Mutating a helical minibinder against a DJ-1/PfpI domain protein

The binder covers a patch of loops, strands and a little helix on a DJ-1/PfpI domain-containing protein from Chloroflexota, a surface that mixes charged, polar and nonpolar side chains. Every structure and outcome described here is computed, and none is measured.

Target sequence: MRTVAALIFEGMAPLDLFGPVQVFNSSCTPRDEDGTKPDATKPLYKVIFVGREKGTVATGPGGAGPVVMAEHGINDQFDFDILLVPGGGGTRALVADQGFVDSLSDACARADVVASVCTGAALLSQTGILQNRAATSNKTAWAWIETLGENVAWDLTPRWVDLVDKSTGKGIITSAGVSAGIDMALALVADLDGEQVAENAASFIEHHRIQSPANDKFAYLAGA

Starting binder sequence: MTWQEMFQLYQARKRQNRNNPAFKRDSKAAQAEFLDVVNQRALLQARYGGQDILDDPEGRAEHYDLEDRLEAVLAELRALVEKYA

Computed backbone of the complex, before any changes:
């Protein structure tokens, strides 16, 4: 069972977090030989919420989203395998907060996989982890996103960029906006646990899965 | 010029030509090749983690193949930047 440390912060977009969280919570070891029946007693993922500090944060624009509680501060002693970095309006201030960026960089160095949704890639761009790599983000923020990071090959066209090596289970995966994080999380589950596990999770949550990242229909939102 | 500098110039030229079908057509293959090379370099690094890629003959061969591909596609991107100036 892998542990997902999901980052939370003030002004985070709720679905950037809970979309991928639901995918991970719906990913289970199959109970049948064909692999089509998930065993809910054998989850493949545990999710923990991690903030700047232990405690609550107000999500959404102007704190209009739900309050979410971090079980740990990002610098606390806890074990995890995957770091999930959601986006939201709060990222605008956090990219300039060197103390937070330093803590995030340390957390990225501890992870086997770093995953981002939306402007979560903006936060990652400040850590150096995206250096000399392709990455994507939400298309609505593109004018800002493409200015970030010194050596990031920002790619507007895909719904997600998957740089996770299947043989080691290590790498980076970046997603476009909000609901795109659901398809990105399913792609990551497929990388780590196989396509059938991902398909079972998608069926359980009744999600019409986009399986190919290429040619995101929302790329036009960048105003290119 | 570094590949970052070249890619930034290319992205600026692409924005200037966002409504130009000839640019879109002429750039498609080079852009796809560049992003594939960058992605394959990142996947190679993820495969080897903290292990030195050049210490493994297979990793070393792939590394140098990707460097050759990168050099070639950067020349193509430069040509596109100049052609659509």

The 85-residue binder meets the target with two helices. On helix 1, Trp3, Gln4 and Phe7 rest against the target's Asn132, Asn151 and Ala153, respectively, and Arg15 forms a salt bridge with its Glu146. Helix 2 lies across the target's Arg133, Asp155 and the strand from Leu163 to Asp165. Residues numbered above 100 always belong to the target. Each design is compared with the parent sequence, the best one so far, which is initially the starting binder.

1. F7Y/R15W/Q45E is expected to be a weaker binder. In the parent sequence, Phe7 packs against the target's Ala153, Arg15 pairs with Glu146, and Gln45 hydrogen bonds to Arg133. The mutations add a hydroxyl to a nonpolar contact, remove the salt bridge's positive partner and turn an amide into an acid. The model cannot place this binder reliably, so its new contacts are unknown.

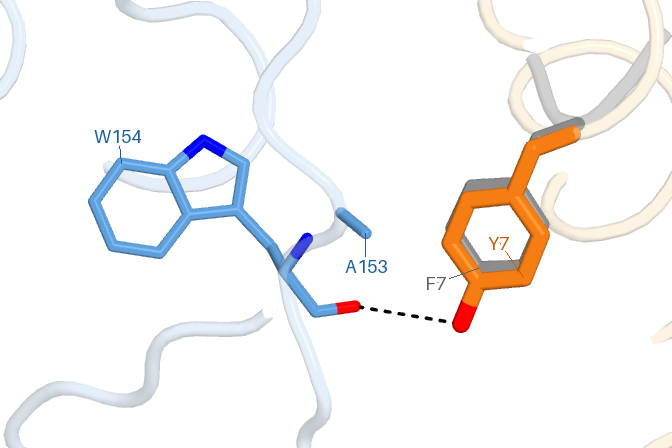
F7Y beside the target's Ala153 and Trp154, with the old side chain in gray, the new one in orange and target residues in blue. Each close-up shows one of several predicted models, with close polar atoms joined by dashes; the text counts only contacts that most of the models share.

2. With Q11E/I53P, predicted binding is reduced. Gln11 on helix 1 only grazes the target's Trp154, and Ile53 sits in a loop with no lasting target contact. No dependable complex emerges, and the old contacts do not explain why. Proline could act indirectly by restricting the loop's backbone.

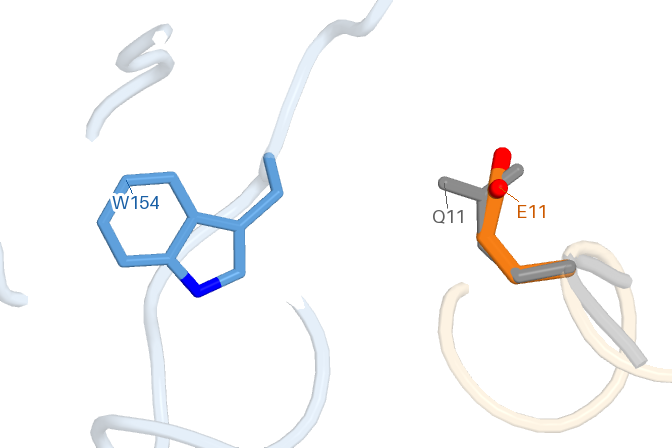
Q11E near the target's Trp154, overlaid on the parent pose.

3. F7L/A42P/R47Y is expected to hurt. Phe7 gives up its ring at the target's Ala153, and Arg47 gives up the charge that pairs with Asp165. Ala42 lies against Arg133 from within helix 2, where proline, lacking a backbone NH, tends to cause a kink. Any of these could account for the uncertain placement of the binder.

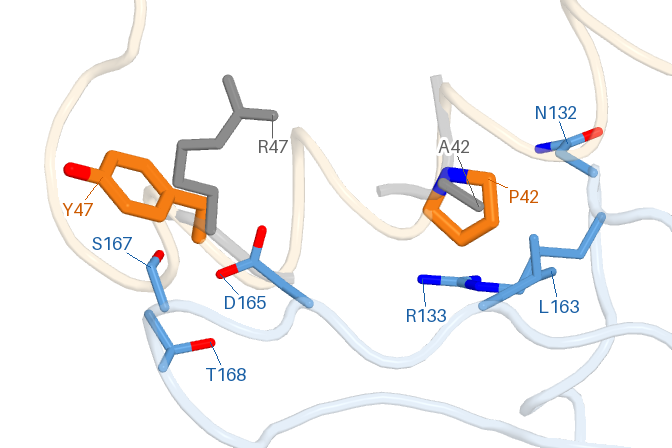
R47Y and A42P overlaid on the parent pose, with the target's Arg133, Leu163 and Asp165.

4. Q11D/Q31R is inferior by the score. Gln11 has just its faint contact with the target's Trp154, and Gln31 on helix 2 has no consistent partner. Aspartate is less comfortable in a helix than glutamine, which may matter, but with no trustworthy model of the complex the cause stays open.

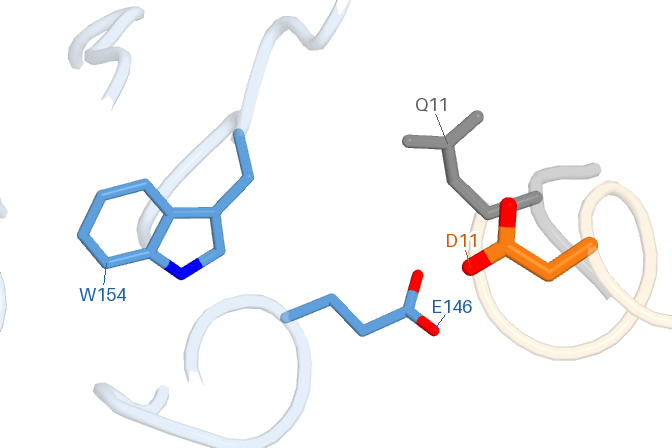
Q11D with the target's Glu146 and Trp154, superimposed on the parent pose.

5. N39Y is predicted to bind more weakly. Asn39 on helix 2 packs against the target's Leu163, a neighbor that might seem to invite a larger, more hydrophobic partner. Yet this mutation alone leaves the binder without a convincing position, suggesting that there is too little room for a ring.

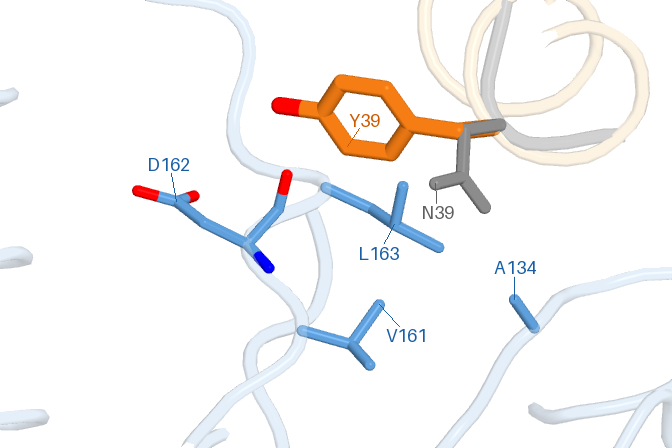
N39Y overlaid on the parent pose, among the target's Ala134, Val161, Asp162 and Leu163.

6. Predicted binding falls with R15D/L43H/A46N. The binder's Arg15 pairs with the target's Glu146, Leu43 covers Leu163 and Val164, and the backbone of Ala46 hydrogen bonds to Thr168. The new contacts cannot be read with confidence. Plausibly, Asp15 replaces attraction with repulsion, while the other two mutations bring polar groups to a partly hydrophobic strand.

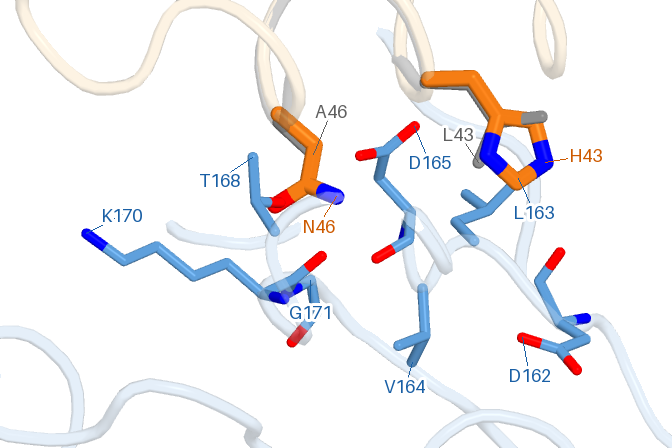
A46N and L43H on the parent pose, near the target's Leu163, Val164, Asp165 and Thr168.

7. Q11R/R18Y/L43Y makes for a weaker predicted binder. Gln11 skims the target's Trp154 and the loop residue Arg18 has no stable contact, so only Leu43, against Leu163 and Val164, has much packing to lose. A flat tyrosine ring may fit there less well than branched leucine, although the complex is too uncertain to check.

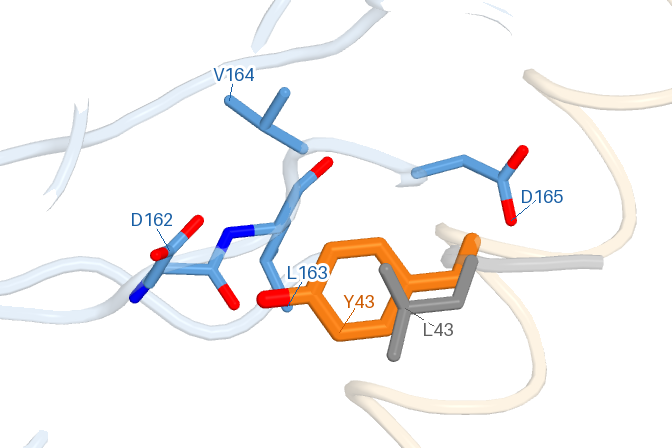
L43Y along the target's Asp162 to Asp165, laid over the parent pose.

8. The combination Q4N/L35R/L43W is expected to hurt. It shortens Gln4, which lies against the target's Asn151, puts a charge in place of Leu35 beside Asp155, and greatly enlarges Leu43 at Leu163 and Val164. Arginine could in principle pair with Asp155, but no reliable binding geometry appears, and the three effects cannot be separated.

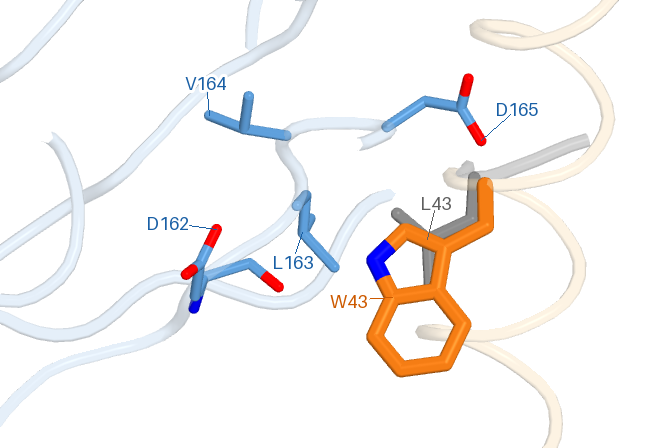
L43W superimposed on the parent pose, beside the target's Asp162 to Asp165.

9. For L43R, predicted binding is reduced. The binder loses its well-defined placement even though the target's Asp165 is nearby as a possible partner for arginine. This mutation isolates position 43, and together with the histidine, tyrosine and tryptophan designs it suggests that Leu163 and Val164 are best covered by a moderately sized aliphatic side chain.

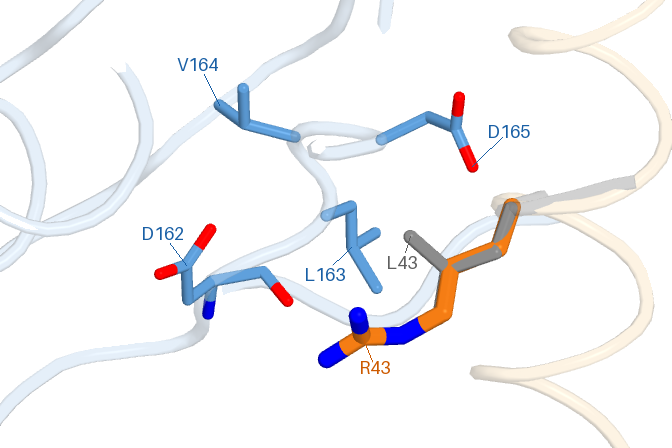
L43R and the target's Asp162 to Asp165, shown on the parent pose.

10. R18K/N39H/R47M scores as inferior to the parent sequence. Lysine keeps the charge at loop position 18, which has no regular contact. Histidine puts another ring where Asn39 meets the target's Leu163, and methionine cannot reproduce Arg47's salt bridge to Asp165. These two are the likelier causes, though the model offers no firm arrangement to inspect.

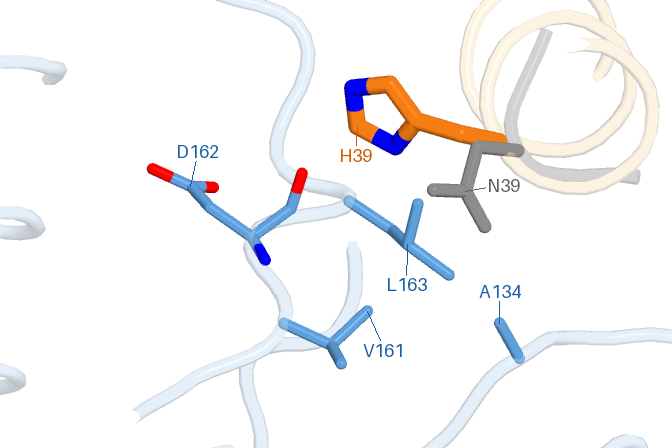
N39H overlaid on the parent pose, with the target's Ala134, Val161, Asp162 and Leu163.

11. Q11F/V38W is predicted to bind more weakly. Both mutations introduce large aromatics, one where Gln11 brushes the target's Trp154 and one where the small Val38 of helix 2 sits against Arg133. Such rings can stack on tryptophan or arginine, but no credible complex results here, perhaps because their rigid bulk holds the helices away.

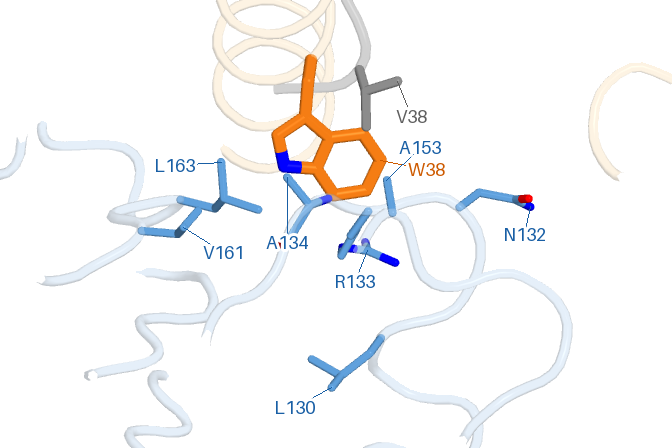
V38W on the parent pose, near the target's Asn132, Arg133, Ala134 and Leu163.

12. With Q8N, predicted binding is improved. Position 8 on helix 1 keeps its amide and loses one methylene group. Neither the old nor the new side chain touches the target consistently, so direct contacts do not explain the gain. Q8N is carried forward in the new parent sequence.

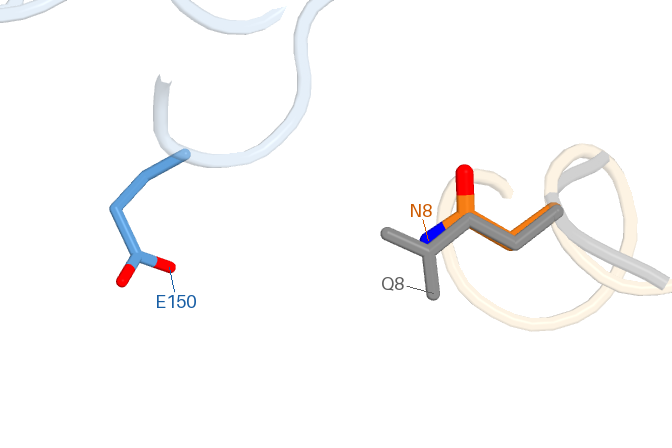
Q8N shown with the target's Glu150.

13. Q11K/R47P is expected to be a much weaker binder. Lysine adds a charge where Gln11 lightly touches the target's Trp154. Proline removes the long Arg47 side chain that lies against Asp165 in the current parent sequence, and may also distort helix 2. That is the more obvious liability, but the mutations come together and the binder's position is unresolved.

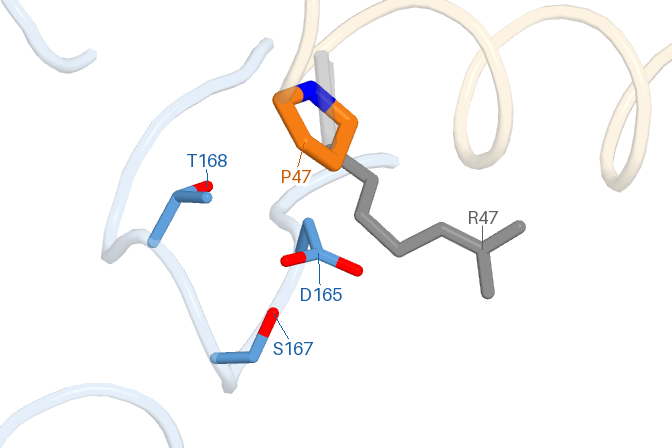
R47P overlaid on the parent pose, near the target's Asp165, Ser167 and Thr168.

14. Predicted binding drops sharply with F7I/L35M/V38L. In the parent sequence, Phe7 meets the target's Ala153, Leu35 meets Asp155, and Val38 meets Arg133 and Ala134. All three positions stay hydrophobic, yet no secure docking is found, so shape probably matters as well as greasiness. As in designs 1 and 3, the loss of Phe7 is a suspect without being isolated.

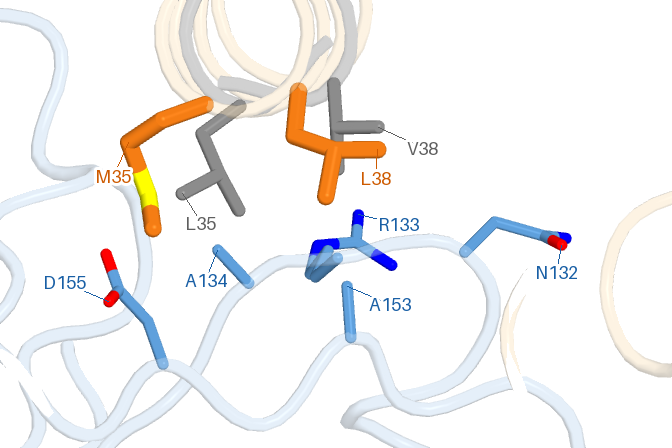
V38L and L35M on the parent pose, with the target's Arg133, Ala134, Ala153 and Asp155.

15. V38M/A46I is predicted to bind much more tightly. Ala46 offered a backbone hydrogen bond to the target's Thr168, whereas Ile46 packs against Arg133, Leu163, Lys170 and Gly171. Its branched hydrocarbon plausibly fills a hollow lined by leucine and the nonpolar stems of arginine and lysine. Position 38 trades valine's contacts with Arg133 and Ala134 for a methionine contact with Asn132, and the binder's Leu43 now also reaches Asp165. The contacts point toward Ile46, though neither mutation is tested alone. Both join the parent sequence.

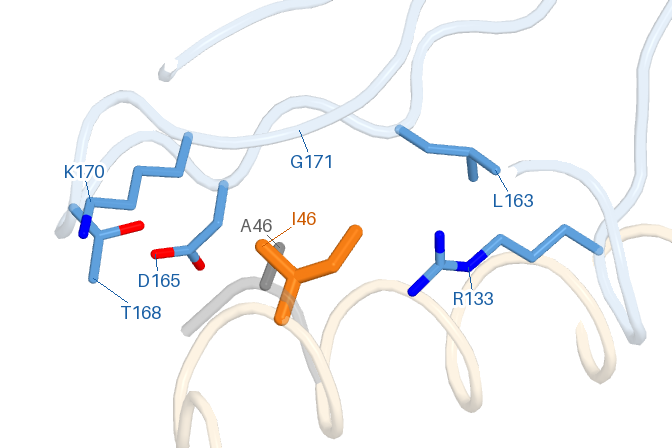
A46I among the target's Arg133, Leu163, Thr168, Lys170 and Gly171.

16. Q31E/F34L/L35F is expected to help greatly. Where Leu35 touched only the target's Asp155, Phe35 spreads across Ala134, Ala153, Trp154 and Asp155, and a broad ring probably suits the flat surface that two alanines leave. The other changes look less helpful. Glu31 exchanges a faint contact with Thr157 for a like charge near Asp155, Leu34 loses phenylalanine's slight touch on Ala153, and Met38 no longer packs against Asn132. Phe35 is thus the likely, but unproven, source of the gain. All three mutations are kept.

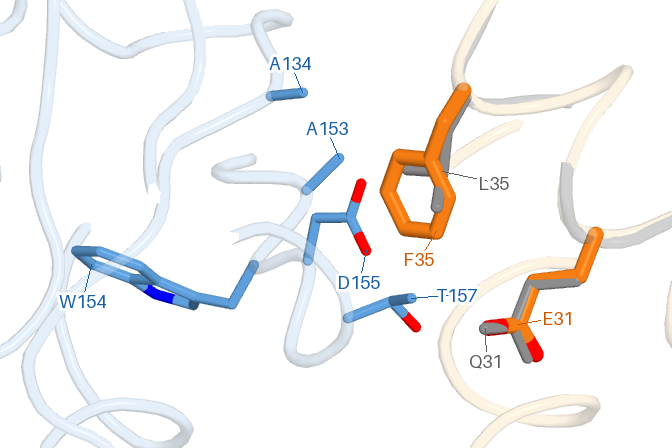
L35F and Q31E with the target's Ala134, Ala153, Trp154, Asp155 and Thr157.

17. I46Q is far inferior by the score. This single mutation puts a polar amide where Ile46 nestles among the target's Arg133, Leu163, Lys170 and Gly171, and the complex can no longer be modelled with confidence. Burying an amide without hydrogen bond partners is costly, which would also fit the asparagine in design 6. The parent sequence keeps Ile46.

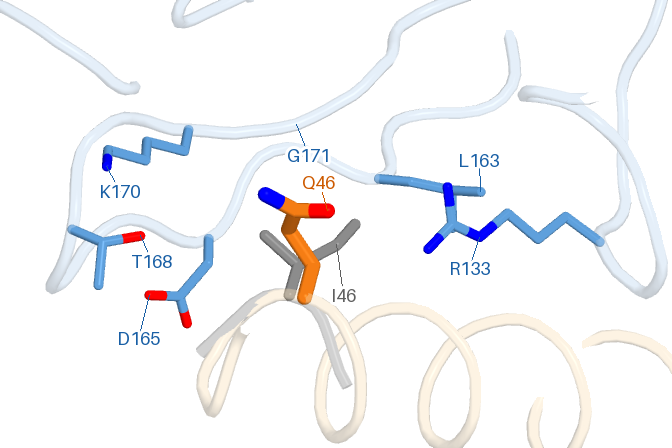
I46Q overlaid on the parent pose, with the target's Arg133, Leu163, Lys170 and Gly171.

The best design overall is design 16, which carries Q8N/Q31E/F34L/L35F/V38M/A46I. It is expected to be a much stronger binder than the starting sequence, and its interface is modelled with confidence.

Final binder sequence: MTWQEMFNLYQARKRQNRNNPAFKRDSKAAEAELFDVMNQRALLQIRYGGQDILDDPEGRAEHYDLEDRLEAVLAELRALVEKYA

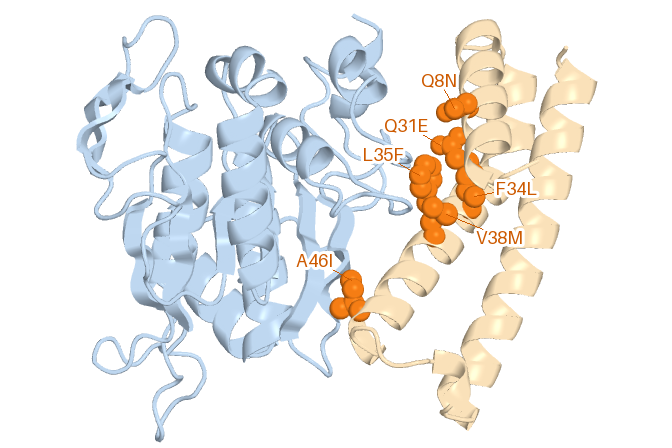
The whole final complex, with the target in pale blue, the binder in pale orange and side chains that differ from the start as orange spheres.

For this target, the predictions favor well-fitted nonpolar side chains along binder helix 2. Position 46 does best with isoleucine, set between the target's Arg133, Leu163, Lys170 and Gly171, and position 43 with leucine over Leu163 to Asp165. Phenylalanine at 35 covers Ala134 and Ala153 to Asp155, although its benefit is seen only in combination. The compact Asn39 and Ala42 complete the packing around Leu163.

On helix 1, the best model retains Trp3, which hydrogen bonds to the target's Asn132 and packs against Asn151 and Ala153, along with Gln4 on Asn151 and Phe7 on Ala153. The binder's Arg15 and Arg47 form salt bridges with Glu146 and Asp165. Every design that replaces Phe7, Gln11, Arg15 or Arg47 ranks lower, always with other mutations present, so keeping them is the cautious choice. Asn8 is favored for reasons the contacts do not reveal, and Glu31, Leu34 and Met38 have no demonstrated benefit of their own.

The predictions argue most directly against glutamine at 46, arginine at 43 and tyrosine at 39. More tentatively, they discourage other polar side chains at 46, rings at 39 or 43, and proline in helix 2.